Redesigning a minibinder against V-type ATP synthase subunit E

The target is V-type ATP synthase subunit E: MNNILKTLEEKANQTIGLILEEEEKGLLSLKEDFKEKSTKKEAKEKDALEKSLQKELFALTQQLSFKYNLGIGAKKAEGLKEAYQKAQEKLIILPEEEMENLLKRLIQPLLGKEGSIIAGKKTAPLLKKVIKSEKIKIEDSLKEEGFVFQGEIAEIDLRFSSITAELKEKIEPALAKIIYA

The starting binder is: SPEEEIERIIRESAEEVARETGSSIGDLSSEFLVLLIFRILIALIDRAADNEELWDWLLEFPRRNR

Predicted starting complex, target first:
Amino acid sequence: MNNILKTLEEKANQTIGLILEEEEKGLLSLKEDFKEKSTKKEAKEKDALEKSLQKELFALTQQLSFKYNLGIGAKKAEGLKEAYQKAQEKLIILPEEEMENLLKRLIQPLLGKEGSIIAGKKTAPLLKKVIKSEKIKIEDSLKEEGFVFQGEIAEIDLRFSSITAELKEKIEPALAKIIYA
Amino acid sequence: SPEEEIERIIRESAEEVARETGSSIGDLSSEFLVLLIFRILIALIDRAADNEELWDWLLEFPRRNR
Repeated sequence: MNNILKTLEEKANQTIGLILEEEEKGLLSLKEDFKEKSTKKEAKEKDALEKSLQKELFALTQQLSFKYNLGIGAKKAEGLKEAYQKAQEKLIILPEEEMENLLKRLIQPLLGKEGSIIAGKKTAPLLKKVIKSEKIKIEDSLKEEGFVFQGEIAEIDLRFSSITAELKEKIEPALAKIIYA
Repeated sequence: SPEEEIERIIRESAEEVARETGSSIGDLSSEFLVLLIFRILIALIDRAADNEELWDWLLEFPRRNR
């Protein structure tokens, strides 16, 4: 009777040991599976975050580049406007000799015509020196430099402000293309 | 054509101003632009005096805002 009880106790202990071993293997397998899934989830979330940040950075960079280019374009247009105004001022302040030469060239196509000229205070005496024709009468009543030619058919506005404005309209596309290319 | 003549004058004036100021055409300082536009104005007036087509295109178009 005592030998039978010892044999049954030994088999029970072996069975308990096998059950505990299988439970430990099951727990270890479960830990490894959780670790694997957690690692894959973290990698997936990191990759998604990196892609999201790259998209956001790209969008922000495009937005900043667009705003910068708009600001540059507006500054270039303002710079040209100021340059035309200052170039017109350089015409007005030309030394007498240089102004005389400019007026000779400017009036040359008009010398065969009859009419009158209304000129600025600086311009009028210089025009009287360069125009020999009695067909053209010259007055000094214009309130800005340059002149207006009043012929039989048409009036030709050659005030320095008018010349600058007209040439600006005609040259600006080609000028902008060449200097801002 | 007037447009080709204008483009030629702009390029020549830009090269001359660049040499004078010691800059390049890409150096768009205020001083460079003022000198360039001033030179173009002078050159176009001078050229138009000898070129009736250019004169008509640039300067003789009637203005009605006087």

All structures and outcomes here are predicted rather than measured, and real binding may differ.

What is the expected binding outcome of changing the binder's Arg63 to Lys? Probably unchanged binding. This strand position keeps its positive charge and goes from no lasting contact to merely grazing target Glu155. The starting design remains the current lead, on which the next step builds.

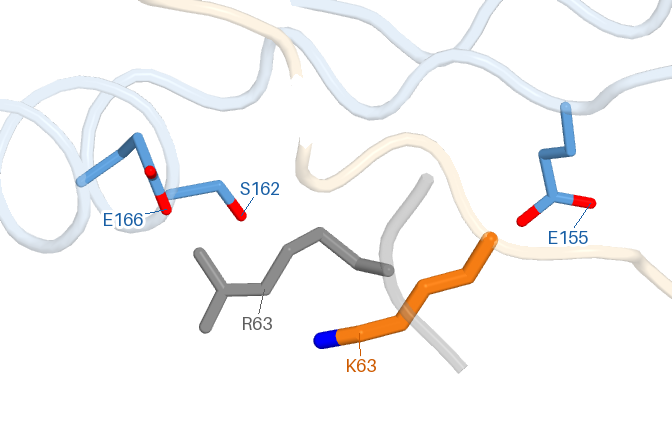
Arg63 to Lys near target Glu155, Ser162 and Glu166, with the old side chain gray, the new one orange and target residues blue. These views use one predicted model apiece and draw its polar contacts as dashes; a bond that most other predictions lack is treated as absent in the text.

Is Phe61 to Gly likely to strengthen binding? No, it is probably neutral, and it is not kept. The ring, in a binder loop, only brushes target Lys170, so glycine seems to give up little in losing that contact.

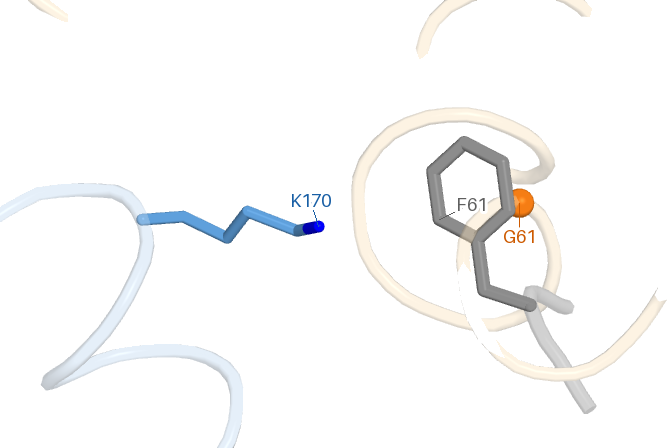
Phe61 to Gly, with target Lys170.

Is Ala49 to Tyr predicted to improve recognition of the target? No, modelled recognition worsens. In the binder's second helix, alanine rests against target Arg105 and makes a backbone hydrogen bond to target Gln108. Tyrosine touches both but loses that bond, while binder Asp50 loses its salt bridge to Arg105 and its hydrogen bond to Gln108. The bulky ring may disrupt this polar cluster, and alanine stays.

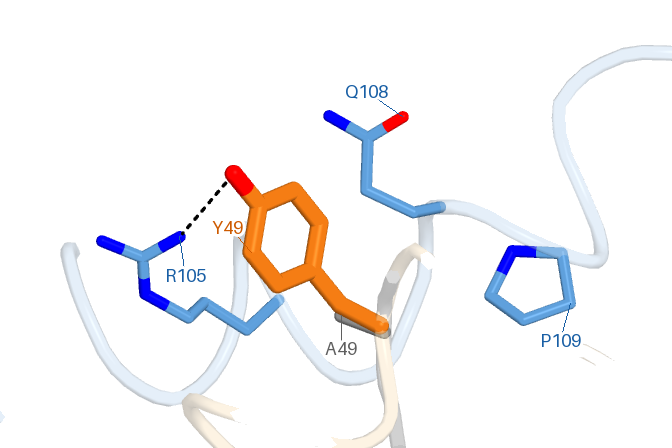
Ala49 to Tyr, with target Arg105, Gln108 and Pro109.

How do Val34 to Trp, Phe38 to Asp and Ile45 to Tyr together affect binding? Very unfavourably: predicted binding suffers greatly, and the binder shifts on the target. All three lie in the second helix. Tryptophan keeps valine's contacts with target Ala83 and Lys86. Aspartate forms a salt bridge to target Lys90 but gives up phenylalanine's contacts with target Ala87, Leu91 and Leu94. Where isoleucine nestles against target Leu102 and Leu106, tyrosine only skims Leu102. Lost nonpolar packing is a plausible cause, though no single change can be blamed, and none is kept.

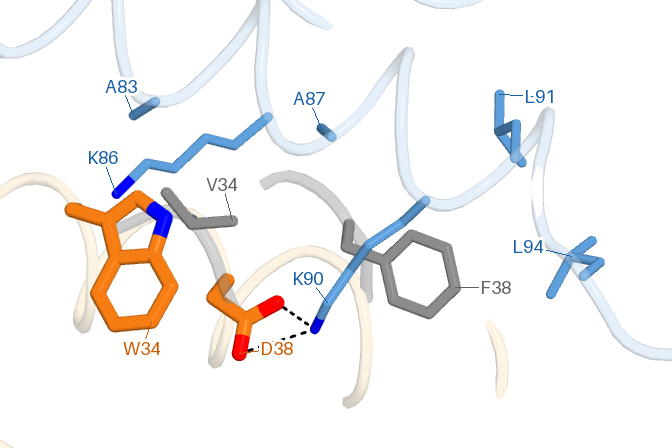
Val34 to Trp and Phe38 to Asp, with target Ala83, Lys86, Ala87, Lys90, Leu91 and Leu94.

What is the expected binding outcome of Glu60 to Ala? Probably unchanged binding. Neither side chain holds a steady contact with the target from this loop position, and the current lead keeps glutamate.

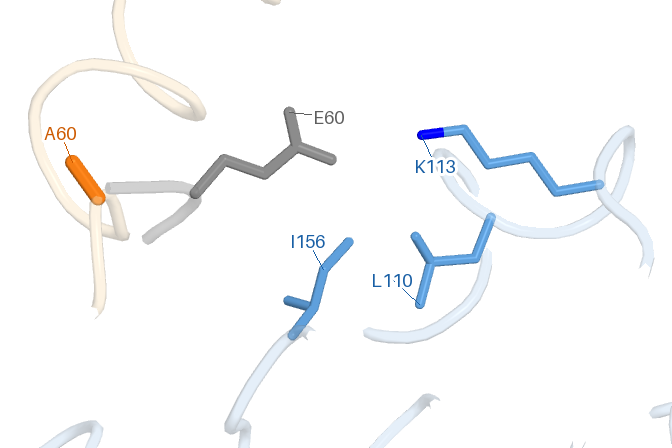
Glu60 to Ala, with target Leu110, Lys113 and Ile156.

Are Leu44 to Val, Trp55 to Val and Trp57 to Gln likely to strengthen binding? No, they probably weaken it, and they are dropped. In the binder's second helix, Val44 still reaches target Leu167. In the third, Val55 loses tryptophan's contacts with target Leu106, Pro109 and Leu158, while Gln57 keeps a backbone hydrogen bond to target Lys170 but no longer lies against it. The smaller side chains may cover too little nonpolar surface.

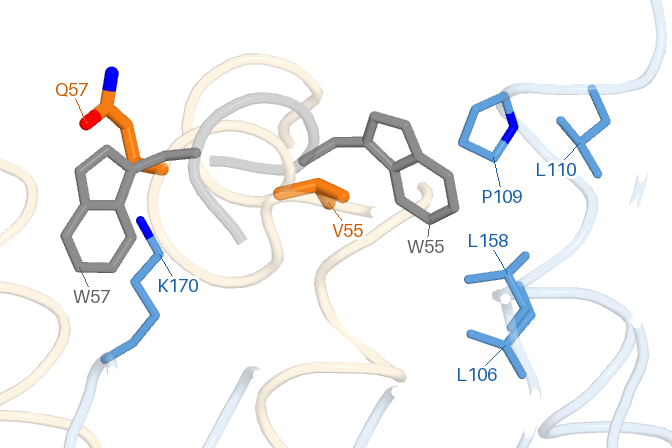
Trp57 to Gln and Trp55 to Val, with target Leu106, Pro109, Leu110, Leu158 and Lys170.

Is Leu35 to Val predicted to improve recognition? No, modelled recognition is about the same, so leucine stays. This second-helix position only grazes target Lys90, a contact that valine loses at no apparent cost.

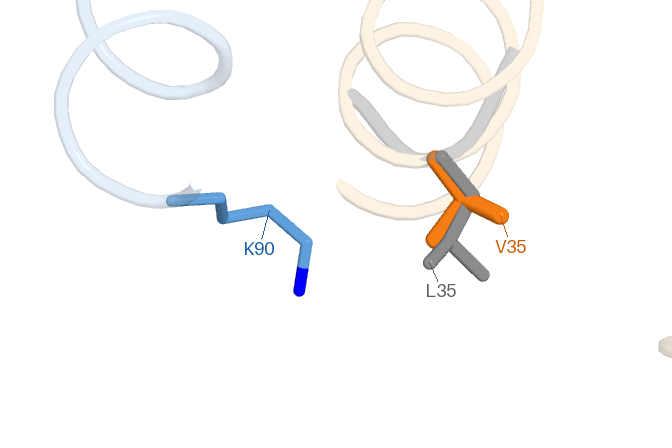
Leu35 to Val, with target Lys90.

How does Arg66 to Tyr affect binding? The effect is neutral: predicted binding is essentially unaltered. The binder's last residue has no steady target contact in either form at this step, and arginine is retained.

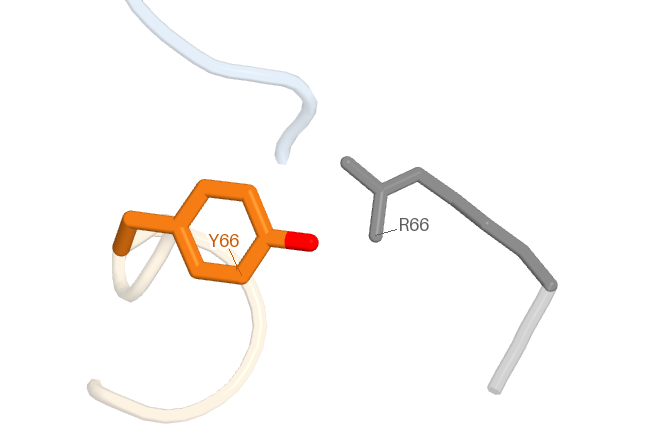
Arg66 to Tyr, with the old binder laid onto the new pose and no target residue close enough to draw.

What is the expected binding outcome of Ile25 to Gly, Leu36 to Gln and Arg66 to Pro? Probably diminished binding. Glycine removes a loop's light touch on target Ile178 and Ile179. In the second helix, leucine sits against target Leu175, whereas polar glutamine only brushes it and Ile179. Binder position 66 stays disengaged. A looser fit to this greasy patch may explain the decline, and the changes are discarded.

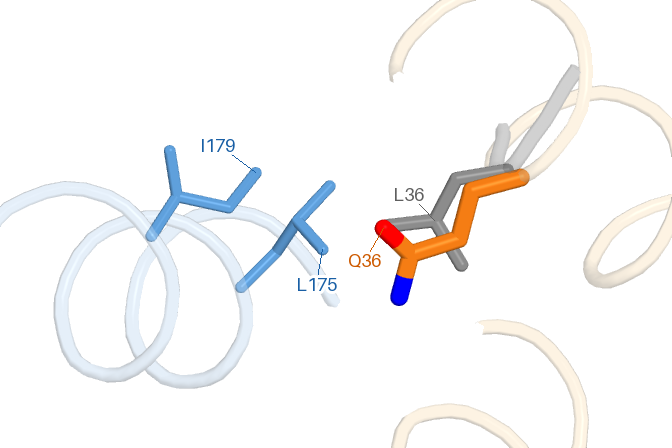
Leu36 to Gln, with target Leu175 and Ile179.

Is Leu41 to Lys likely to strengthen binding? No, it probably weakens it greatly. Lysine keeps this second-helix position's contact with target Leu167 and adds a hydrogen bond to target Thr164, but binder Ile37 loses touch with target Leu175. Burying a charge among nonpolar residues likely costs more than the hydrogen bond repays. The current lead stands.

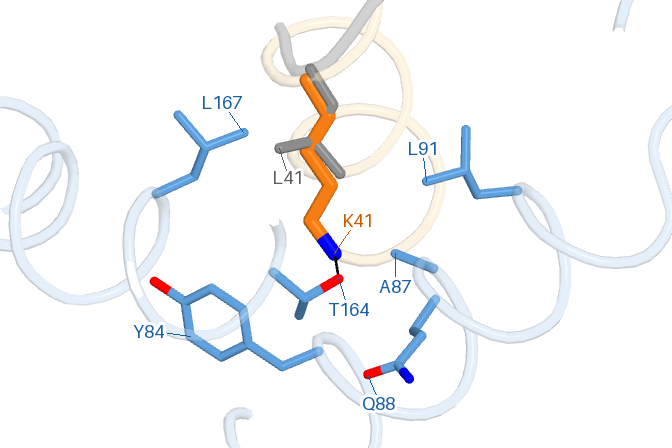
Leu41 to Lys, with target Tyr84, Ala87, Gln88, Leu91, Thr164 and Leu167.

Are Leu41 to Met, Trp57 to Tyr and Leu59 to Phe predicted to improve recognition? Yes, modelled recognition improves, and all three enter the current lead. Flexible, uncharged methionine keeps contact with target Leu167 and also reaches target Leu91 and Thr164. Tyrosine preserves tryptophan's packing and backbone hydrogen bond with target Lys170. In the third helix, phenylalanine settles against target Leu106, Leu158, Ile163 and Leu167, which leucine only skims. Fuller nonpolar packing is a reasonable explanation, although the credit belongs to the set.

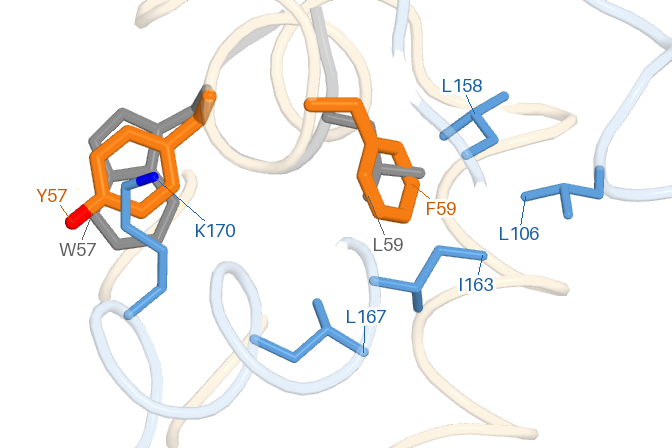
Leu59 to Phe and Trp57 to Tyr, with target Leu106, Leu158, Ile163, Leu167 and Lys170.

How do Glu7 to Phe, Leu28 to Phe and Ile42 to Met affect binding? The effect is neutral: predicted binding hardly moves, and none is kept. In the binder's first helix, Phe7 firms up a faint contact with target Ile178, which binder Arg11 no longer reaches. Loop position 28 retains target Ile179 and Tyr180, and Met42 in the second helix keeps target Leu102 but loses Leu91. Gains and losses may cancel.

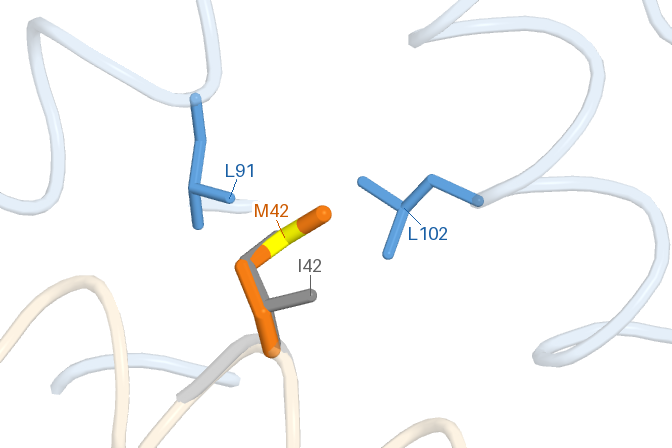
Ile42 to Met, with target Leu91 and Leu102.

What is the expected binding outcome of Pro62 to Ala? Probably improved binding, so alanine joins the current lead. Proline in this loop only brushes target Glu166. Alanine's backbone hydrogen bonds to Glu166 and to the backbone of target Asp157, and binder Glu60 gains a salt bridge to target Lys170. Proline lacks an amide hydrogen and constrains the chain, so replacing it plausibly frees the loop to pair with the target's strand.

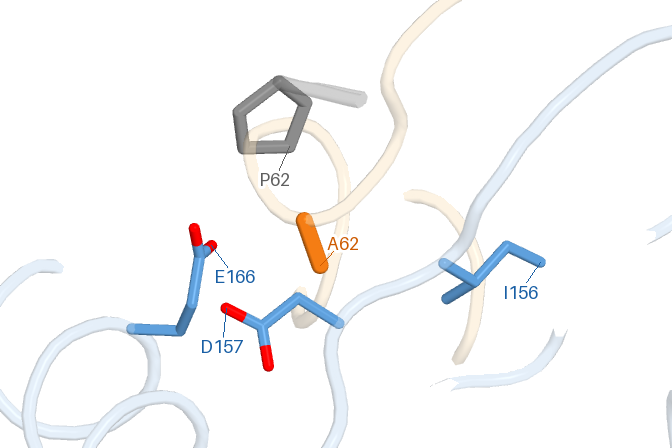
Pro62 to Ala, with target Ile156, Asp157 and Glu166 and the old binder laid onto the new pose.

Are Leu28 to Ile, Leu44 to Ala and Arg64 to Met likely to strengthen binding? No, they probably weaken it, and they are set aside. Isoleucine keeps target Ile179 but loses Tyr180, and alanine gives up target Ile171 for a slight touch on Leu167. On the binder's strand, methionine preserves backbone pairing with target Glu155 and adds packing there. The nonpolar losses may outweigh that gain.

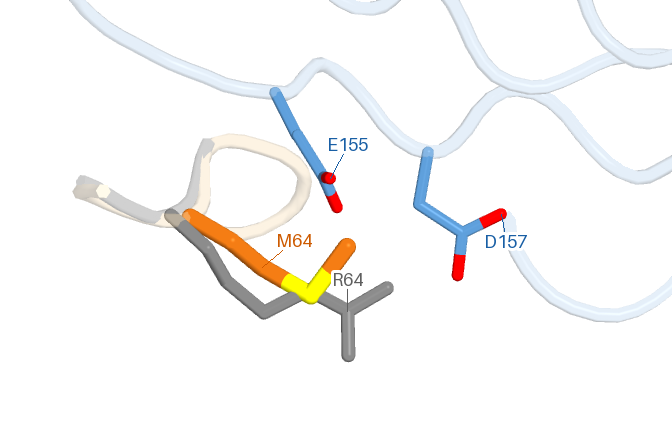
Arg64 to Met, with target Glu155 and Asp157.

Are Ile10 to Ser, Ile42 to His and Leu58 to Gly predicted to improve recognition? No, modelled recognition worsens. In the binder's first helix, Ile10 meets target Ile171, Ala174, Leu175 and Ile178, while serine just grazes Ala174 and Ile178. Histidine keeps target Leu102 but loses Leu91, and glycine in the third helix leaves only faint contact where leucine presses on target Leu167 and Lys170. Each change removes nonpolar contact and could contribute, and none is carried forward.

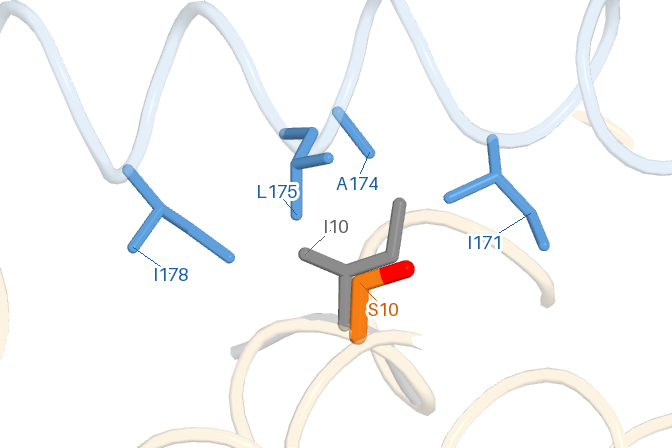
Ile10 to Ser, with target Ile171, Ala174, Leu175 and Ile178.

How do Asp46 to Ile, Leu58 to Lys and Arg66 to Leu affect binding? Very unfavourably: predicted binding falls sharply, and the current lead stands. Isoleucine in the second helix keeps a backbone hydrogen bond to target Arg105 but cannot form aspartate's salt bridge. Lysine brings a charge beside target Leu167 and loses target Lys170. By this step, binder Arg66 hydrogen bonds to the backbones of target Gly151 and Ile153 and lies along Ile153, Ala154 and Glu155; leucine keeps none of this. Any of these losses may matter.

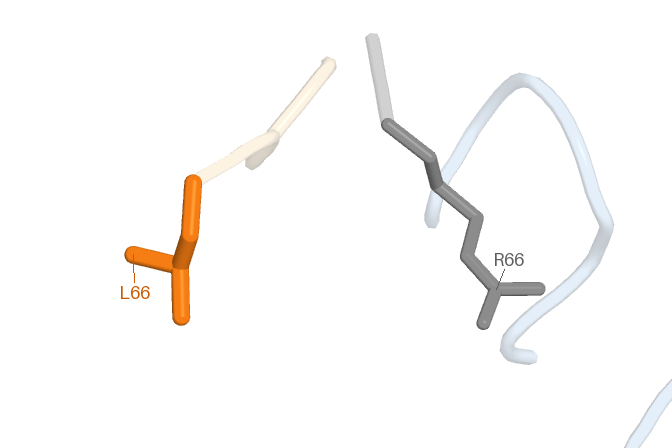
Arg66 to Leu, with the old binder laid onto the new pose and no target residue close enough to draw.

The best design by prediction carries Leu41 to Met, Trp57 to Tyr, Leu59 to Phe and Pro62 to Ala: SPEEEIERIIRESAEEVARETGSSIGDLSSEFLVLLIFRIMIALIDRAADNEELWDYLFEFARRNR

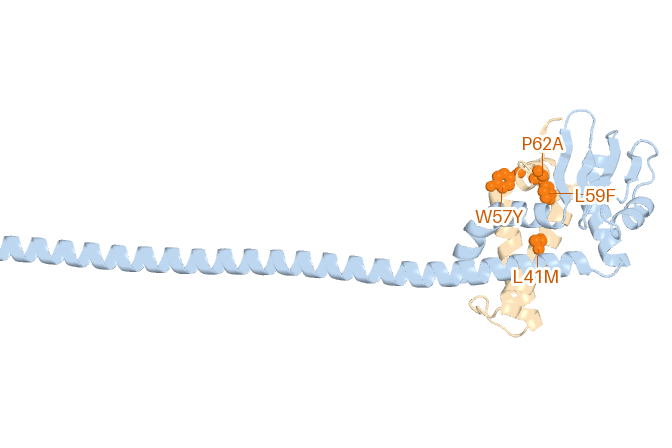
The final complex, with the target pale blue, the binder pale orange and side chains that differ from the start as orange spheres.

What does this target want from a binder? The predictions favour broad nonpolar coverage of its helices. Binder Ile10, Leu28, Leu36 and Leu44 cover the target stretch from Ile171 to Tyr180, while binder Ile37, Phe38, Ile42 and Ile45 cover the surface from Ala83 to Leu106. Binder position 41 suits an uncharged, hydrophobic side chain such as methionine, alongside leucine at 58 and aromatic rings at 55, 57 and 59. Most of these preferences are inferred from contacts and grouped changes.

Around that core, the predictions favour acidic binder residues at 46 and 50 facing target Arg105, a small residue at 49, and alanine over proline at 62 for backbone pairing. Binder Arg66 appears worth keeping once the tail lies along the target. They disfavour lysine at 41, a bulky ring at 49, and swapping well-packed hydrophobic side chains for small or polar ones.